# A nanobody against Macrococcus acylphosphatase

Target, acylphosphatase from Macrococcus: MITEHIRVYGRVQGVGFRNATAKLASKFKVTGTVQNVDDFVEVFISGEYDEVKAFSDKVIKGPAPFSKVISYEIKEISFRDFKQFKQI

Starting nanobody, with both chains numbered sequentially: QVQLVESGGGLVQPGGSLRLSCAASRSISGLSLVGWYRQAPGKERESVASHFIGGYIKYADSVKGRFTISRDNAKNTVYLQMNSLKPEDTAVYYCTTDSFREDTRSWGQGTQVTVSS

Predicted starting complex, target first:
């Protein structure tokens, strides 16, 4: 079980990014959060390594049709136990 | 942890231009964000321009087309070119940096910009 902490930069707020991310999360065995913070989107993803990596790969490509991810930063952090994947 | 010193503020007439500089105490090339915020008297601090790691730049709607953020990584300096200044641009302007890796946000002490006839 791992947790990834991600920031995505670009046209990622006000374009349905969080909603699309949360819907996409239902296709993976992951928990976590997606939230607008300042001018970027912050994502936490917890689960088994392969599930987390598979989901994070789709998140950084921009899951919403009108979003555009210009850059991102990812780090692995101490495991956080979330109850579900939640849009905040 | 990063010390930031702004300069270039002052008094200017409407329609005028100013260029703000922000000198950082160490490398800015790996930072998640370098940017400018402003605070007018009695108002909350607001984002003006943000330059993110990877090259994405975002401006407040009120300054688009008039302000340009830039950076010189070799000099560890961030700039804000302000053109077509309006009285409503009057504020203290703060340089800021953010490091995702270090979980830190740094702020300068600010430089006053006053636009008045």
């Amino acid at each position: 079980m791992i947790t990834e902490h991600i920031r995505v930069y670009g046209r990622v707020q006000g374009v349905g990014f969080r909603n699309a991310t949360a819907k996409l999360a239902s296709k993976f065995k992951v928990t976590g959060t997606v939230q607008n913070v300042d001018d970027f989107v912050e994502v936490f993803i917890s689960g088994e390594y392969d599930e987390v990596k598979a989901f994070s790969d789709k998140v950084i490509k921009g899951p919403a049709p009108f979003s555009k991810v210009i850059s991102y930063e990812i780090k692995e952090i101490s495991f956080r136990d979330f109850k579900q994947f939640k849009q905040i | 942890q990063v010390q930031l010193v702004e300069s270039g503020g002052g008094l200017v007439q409407p329609g005028g231009s100013l260029r703000l500089s922000c000198a950082a105490s160490r490398s800015i090339s790996g930072l998640s964000l370098v940017g400018w915020y402003r605070q007018a008297p009695g108002k909350e601090r607001e984002s003006v321009a943000s330059h993110f790691i990877g090259g994405y730049i975002k401006y407040a709607d009120s300054v688009k087309g008039r302000f340009t953020i830039s950076r010189d990584n070799a000099k560890n300096t961030v700039y804000l070119q302000m053109n077509s200044l309006k009285p409503e641009d009057t504020a203290v302007y703060y340089c800021t940096t953010d490091s995702f890796r270090e979980d830190t946000r740094s702020w300068g002490q600010g430089t006053q910009v006053t636009v008045s006839s």

All structures and binding outcomes described here come from computation, and none has been measured.

## 1. Positions 98 and 103

The first variant swaps D to S at position 98 and D to N at position 103, both in the binder's CDR3, and is predicted to impair binding. The aspartates form salt bridges with the target's R7 and K75, respectively. S98 keeps a hydrogen bond to R7, while N103 only grazes R7 and K75. Neutral side chains appear to be weaker partners for this basic patch, though the two swaps cannot be weighed separately.

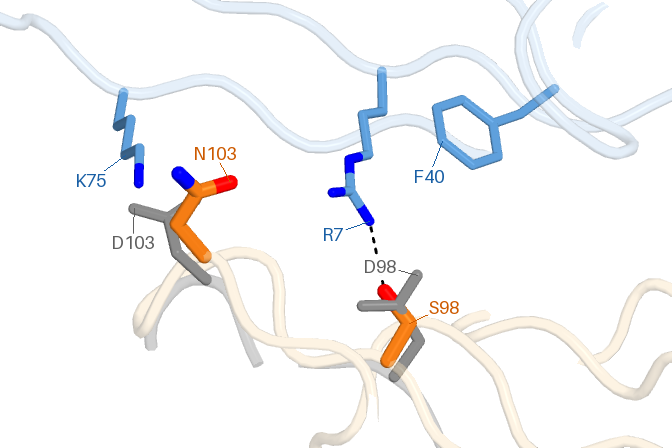
D98S and D103N near the target's R7, F40 and K75, with old side chains in gray, new ones in orange and target residues in blue. The close-ups each come from a single predicted structure, whose polar contacts are dashed; the text counts only contacts that most of the models share.

## 2. Positions 50 and 100

With S to Y at position 50 in CDR2 and F to Y at position 100 in CDR3, predicted affinity is much lower. In the starting design, S50 hydrogen-bonds to the target's D39. F100 lies against the target's H5, R7, E73, I74 and K75, and its backbone hydrogen-bonds to K75. The variant cannot be placed reliably on the target, so the contacts do not show whether the bulk at 50 or the hydroxyl at 100 is responsible.

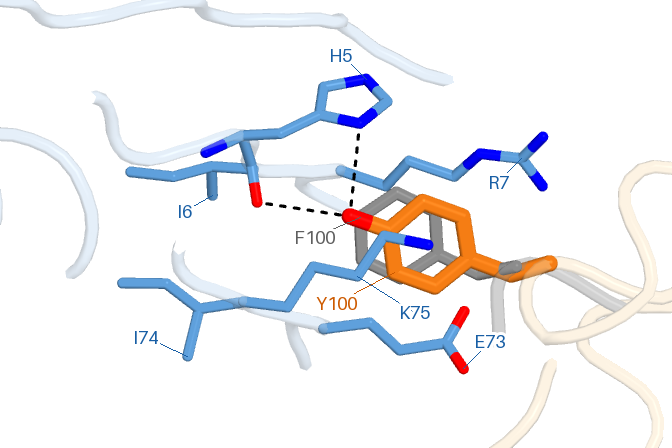
F100Y beside the target's H5, R7, E73, I74 and K75.

## 3. Positions 56 and 105

Swapping Y to D at position 56 in CDR2 and R to K at position 105 in CDR3 is predicted to destabilize the complex greatly. Y56 covers the target's G10 and I70 and hydrogen-bonds to the G10 backbone, whereas D56 reaches only I70. K105 keeps the positive charge but not the arginine's salt bridge with the target's D38. The binder's K58 also loses its bridge to the target's D39, so the cost may have several sources.

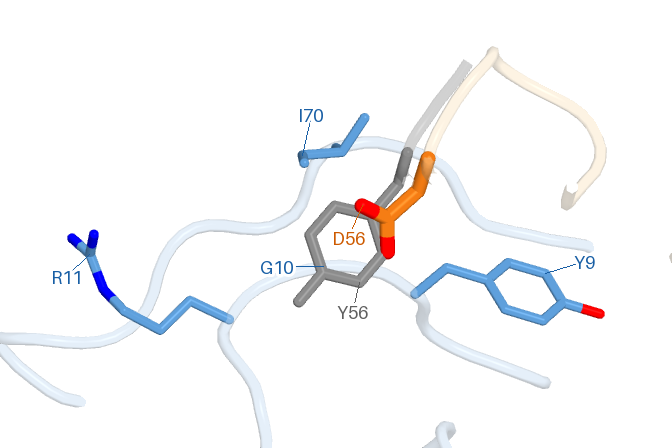
Y56D with the target's Y9, G10, R11 and I70.

## 4. Positions 50 and 56

Two CDR2 swaps, S to G at position 50 and Y to W at position 56, are predicted to improve binding. Glycine gives up the serine's hydrogen bond to the target's D39. Tryptophan loses the bond to the G10 backbone, but its larger ring system spreads from G10 and I70 onto the target's Y9 and D39. The broader packing plausibly outweighs the lost bonds, although neither swap is tested alone. This variant becomes the best design so far.

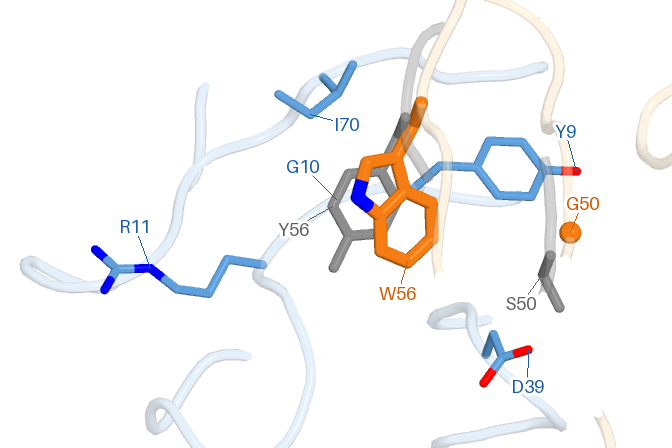
Y56W and S50G near the target's Y9, G10, D39 and I70.

## 5. Positions 32 and 98

Predicted affinity is far lower after S to V at position 32 in CDR1 and D to Y at position 98 in CDR3. In the best design so far, S32 hydrogen-bonds to the target's E73 and D98 pairs with its R7. Valine has no hydroxyl and tyrosine no negative charge. Losing these polar matches is a likely cause, but the variant's position on the target is too uncertain to tell.

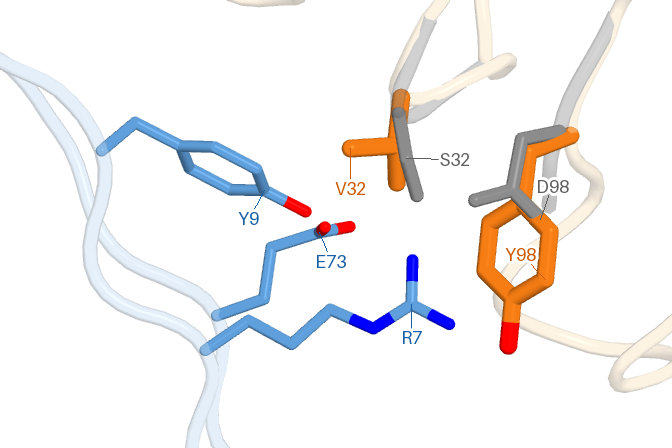
S32V and D98Y overlaid on the earlier design's pose, with the target's R7, Y9 and E73.

## 6. Positions 53 and 54

This variant carries I to F at position 53 and G to R at position 54, both in CDR2, and is predicted to impair binding severely. Like isoleucine, F53 rests against the target's Y9 and E73 and keeps a backbone hydrogen bond to S71. Position 54 stays marginal, with arginine just brushing S71, and the binder's W56 loses touch with the target's D39. These small changes hardly explain the result. The loop may need the backbone freedom of glycine.

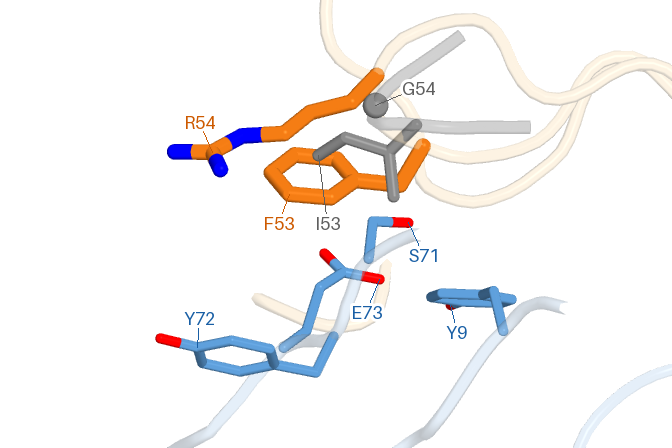
I53F and G54R beside the target's Y9, S71, Y72 and E73.

## 7. Position 100

A single CDR3 swap, F to E at position 100, is predicted to destabilize the complex greatly. Here the phenylalanine spans the target's H5 to R7 and E73 to K75 across two strands. The glutamate variant finds no dependable binding arrangement. Although the basic R7 and K75 are close, the site seems to need a broad nonpolar face more than a charge, and the target's E73 may repel another acid.

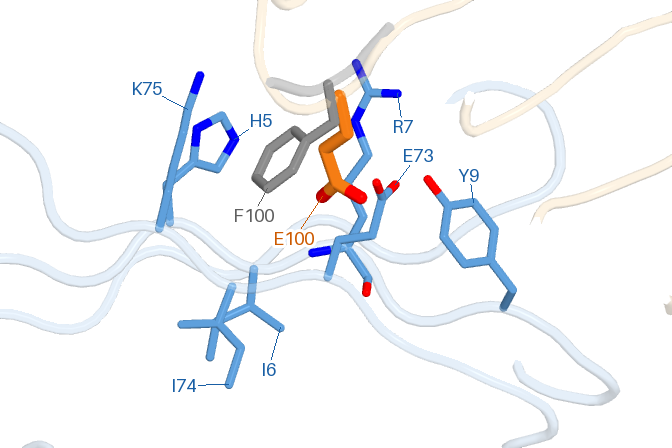
F100E overlaid on the earlier design's pose, with the target's H5, R7, E73, I74 and K75.

## 8. Positions 54 and 56

G to K at position 54 and W to Y at position 56, both in CDR2, give a much lower predicted affinity. Lysine settles against the target's S71, which glycine scarcely reaches. Y56 still meets the target's Y9, G10 and I70 but not D39, and the binder's K58 loses its salt bridge there. Either the smaller ring or the loss of glycine could outweigh the new contact.

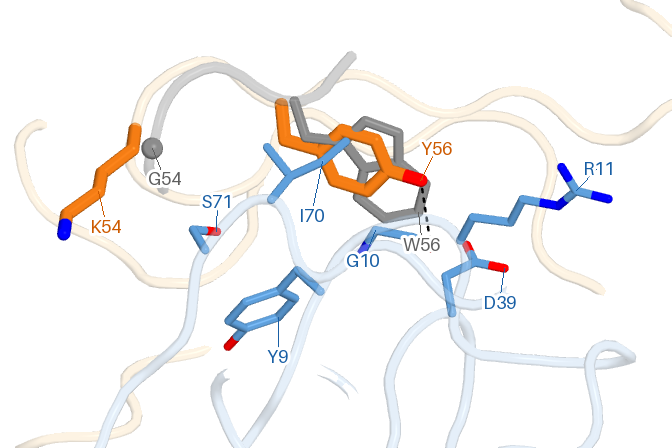
W56Y and G54K with the target's Y9, G10, D39, I70 and S71.

## 9. Positions 98 and 101

The CDR3 swaps D to V at position 98 and R to L at position 101 are predicted to impair binding sharply. Valine trades the salt bridge with the target's R7 for a glancing contact. Position 101 only skims the target's K75, whether it holds arginine or leucine. The binder's D103 picks up a bridge to R7, but apparently cannot compensate. The contacts point toward position 98, without excluding a role for 101.

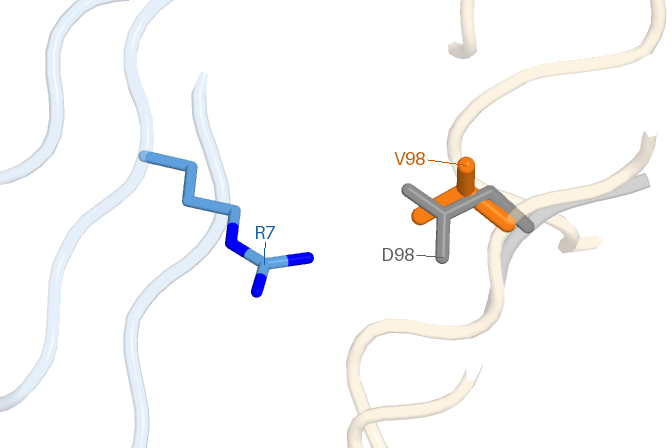
D98V facing the target's R7.

## 10. Position 56

On its own, W to H at position 56 in CDR2 makes predicted affinity far lower. Histidine keeps contact with the target's G10 and I70 but gives up Y9 and D39. The binder's K58 also exchanges its salt bridge with D39 for a hydrogen bond to that residue's backbone. This isolated swap suggests that a small, polar ring cannot replace the wide hydrophobic surface of tryptophan.

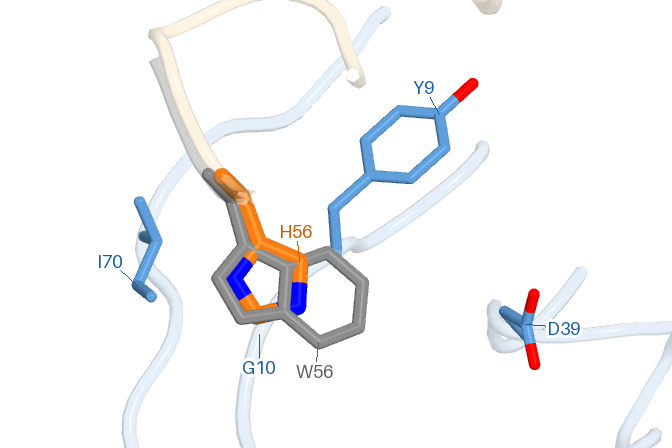
W56H near the target's Y9, G10, D39 and I70.

## 11. Positions 32 and 98

Combining S to E at position 32 in CDR1 with D to Y at position 98 in CDR3 is predicted to destabilize the complex severely. No trustworthy pose emerges. Glutamate would put a negative charge where serine hydrogen-bonds to the acidic E73 of the target, and tyrosine cannot form the salt bridge with R7. Variant 5 shares Y98, so that swap could account for both results.

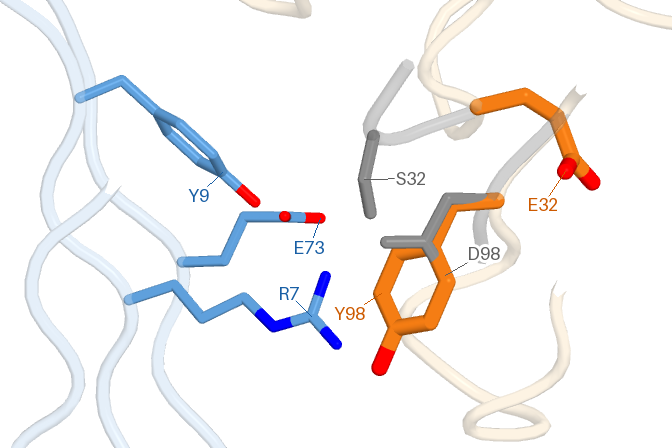
D98Y and S32E overlaid on the earlier design's pose, with the target's R7, Y9 and E73.

## 12. Positions 32 and 100

Predicted affinity is much lower with S to W at position 32 in CDR1 and F to L at position 100 in CDR3. The modelled placement is again unreliable. Tryptophan may be too bulky for the serine's spot beside the target's E73. Leucine remains hydrophobic but lacks the flat ring that covers the target's strands around R7 and I74. Either change could be enough.

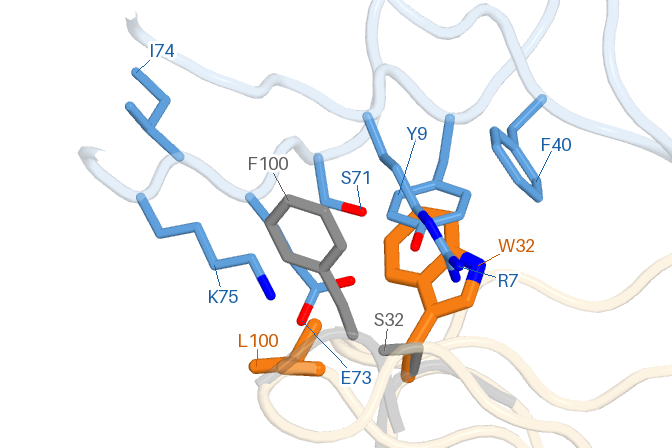
F100L and S32W overlaid on the earlier design's pose, with the target's R7, Y9, E73, I74 and K75.

## 13. Positions 53 and 56

In CDR2, I to V at position 53 together with W to V at position 56 is predicted to impair binding. V53 preserves the contacts with the target's Y9, E73 and S71. V56 meets Y9, G10 and I70 but misses D39. The binder's K58 trades its D39 salt bridge for a hydrogen bond to the G10 backbone, and its Y37 gains one to the target's D38. These bonds and valine's nonpolar surface may explain why the loss is smaller than with histidine.

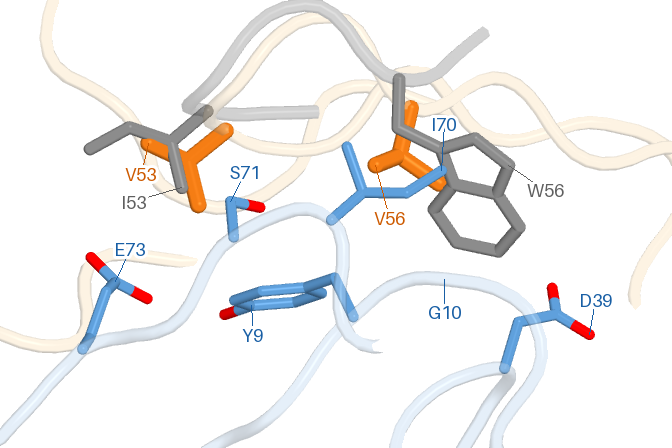
W56V and I53V with the target's Y9, G10, D39, I70, S71 and E73.

## 14. Positions 56 and 103

W to N at position 56 in CDR2, paired with D to E at position 103 in CDR3, is predicted to destabilize the complex greatly. The variant has no well-defined place on the target. D103 is only loosely in contact with the target's K75 in the best design so far, and glutamate keeps its charge. Suspicion therefore falls mainly on the small, polar asparagine, which is unlikely to cover the target from Y9 to I70 as tryptophan does.

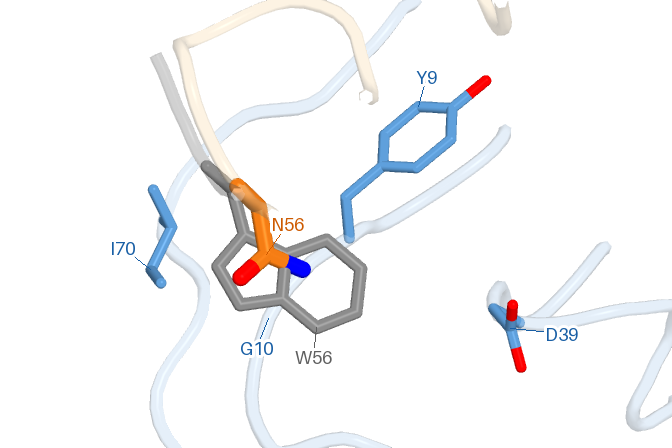
W56N beside the target's Y9, G10, D39 and I70.

## 15. Position 52

The single swap F to Y at position 52 in CDR2 is predicted to stabilize the complex. The ring still lies against the target's Y9 and D39, and the added hydroxyl hydrogen-bonds to D39. The gain probably comes from supplying a donor to this acidic loop residue without sacrificing any packing. The variant is now the best design so far.

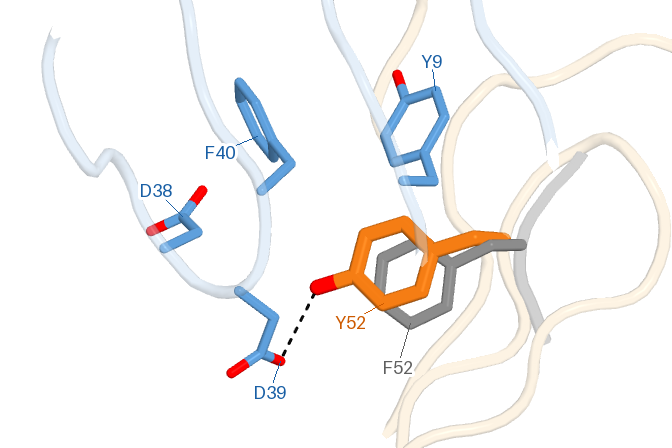
F52Y with the target's Y9, D38, D39 and F40.

## 16. Positions 32 and 53

Swapping S to G at position 32 in CDR1 and I to P at position 53 in CDR2 is predicted to impair binding heavily. Glycine loses the hydrogen bond to the target's E73 and only grazes it and Y9. Proline keeps the isoleucine's contacts, including the backbone bond to S71. The binder's Y52 gains contact with the target's F40, but its D98 now sits close to the like-charged D38. The lost bond, this repulsion and a stiffer loop may all contribute.

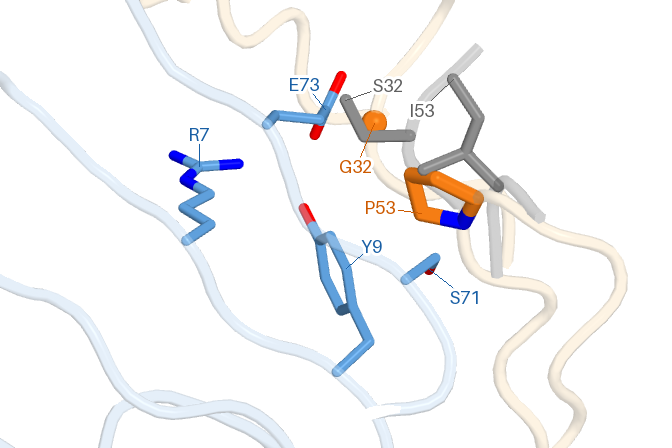
I53P and S32G near the target's R7, Y9, S71 and E73.

## 17. Positions 50 and 55

With G to P at position 50 and G to D at position 55, both in CDR2, predicted affinity is higher. Neither glycine makes a lasting contact with the target. P50 just brushes the target's D39, and D55 stays clear, so the contacts do not explain the gain. Replacing flexible glycines may help hold CDR2 in its binding shape. Both swaps are carried forward in the best design so far.

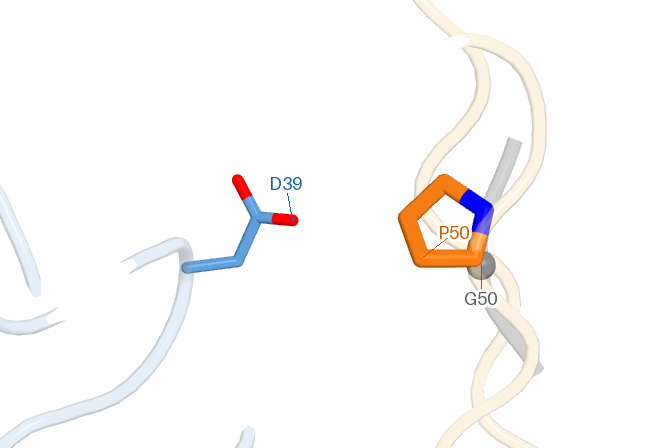
G50P next to the target's D39.

## 18. Positions 98 and 100

D to Y at position 98 and F to E at position 100, both in CDR3, are predicted to destabilize the complex severely. The binder can no longer be positioned with any certainty. The loop still has an acid and an aromatic ring, but neither is where it previously met the target's R7 or the surface around I74. E100 is very costly alone in variant 7, and a ring at 98 does not rescue it.

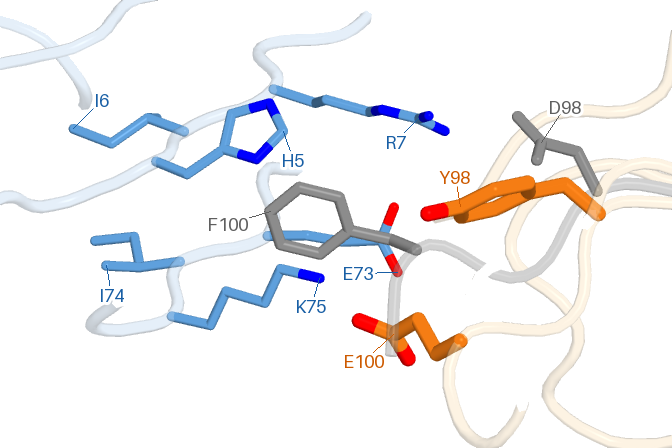
F100E and D98Y overlaid on the earlier design's pose, with the target's H5, R7, E73, I74 and K75.

## 19. Positions 56 and 103

Predicted affinity is lower with W to Y at position 56 in CDR2 and D to I at position 103 in CDR3. Tyrosine restores the hydrogen bond to the target's G10 backbone but leaves Y9 and D39 uncovered. Isoleucine leans against the target's K75 where aspartate forms a salt bridge. The binder's R101 gains a backbone hydrogen bond to K75, yet the new bonds seem not to repay the lost packing and charge pairing.

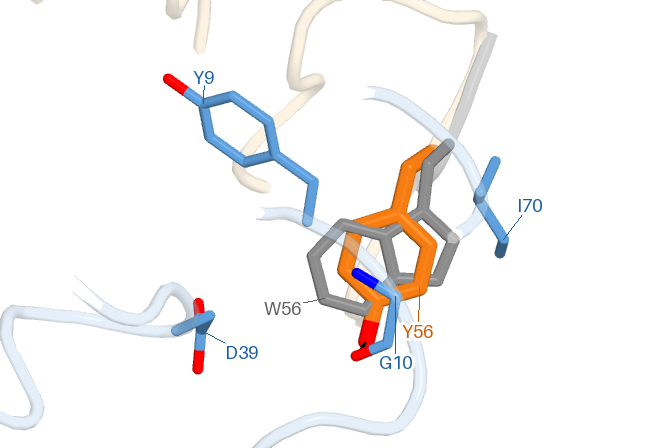
W56Y with the target's Y9, G10, D39 and I70.

## What this target wants from a binder

The best design overall is variant 17, which carries S to P at position 50, F to Y at 52, G to D at 55 and Y to W at 56. Its modelled interface is confident, and its predicted affinity is far higher than that of the starting design.

Final sequence: QVQLVESGGGLVQPGGSLRLSCAASRSISGLSLVGWYRQAPGKERESVAPHYIGDWIKYADSVKGRFTISRDNAKNTVYLQMNSLKPEDTAVYYCTTDSFREDTRSWGQGTQVTVSS

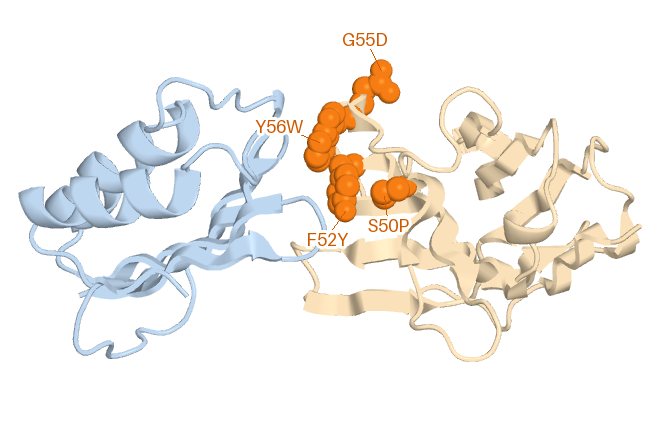
The whole final complex, with the target in pale blue, the binder in pale orange and side chains that differ from the start as orange spheres.

The predictions favor aromatic side chains at three binder positions. Position 56 does best with tryptophan, spanning the target's Y9, G10, D39 and I70. Position 52 prefers tyrosine, which both packs and hydrogen-bonds at D39. Position 100 suits phenylalanine, lying across the strands that carry R7 and I74. These preferences have the firmest support, since each position is tested by a single swap.

Around the rings, the predictions favor keeping polar groups matched to the target: the binder's S32 with E73, D98 with R7, D103 with K75 and R105 with D38. They also favor retaining I53, which meets the target's Y9, S71 and E73, and its neighbor G54. All this rests on paired swaps, as does the benefit of P50 and D55. The binder's K58 still contacts the target's D39 in the final design, but without a salt bridge, so that bridge appears dispensable.

The predictions argue against smaller or more polar side chains at 56, an acid at 100, loss of the negative charge at 98 and long basic side chains at 54. An added hydrogen bond is most promising when the packing around it is preserved.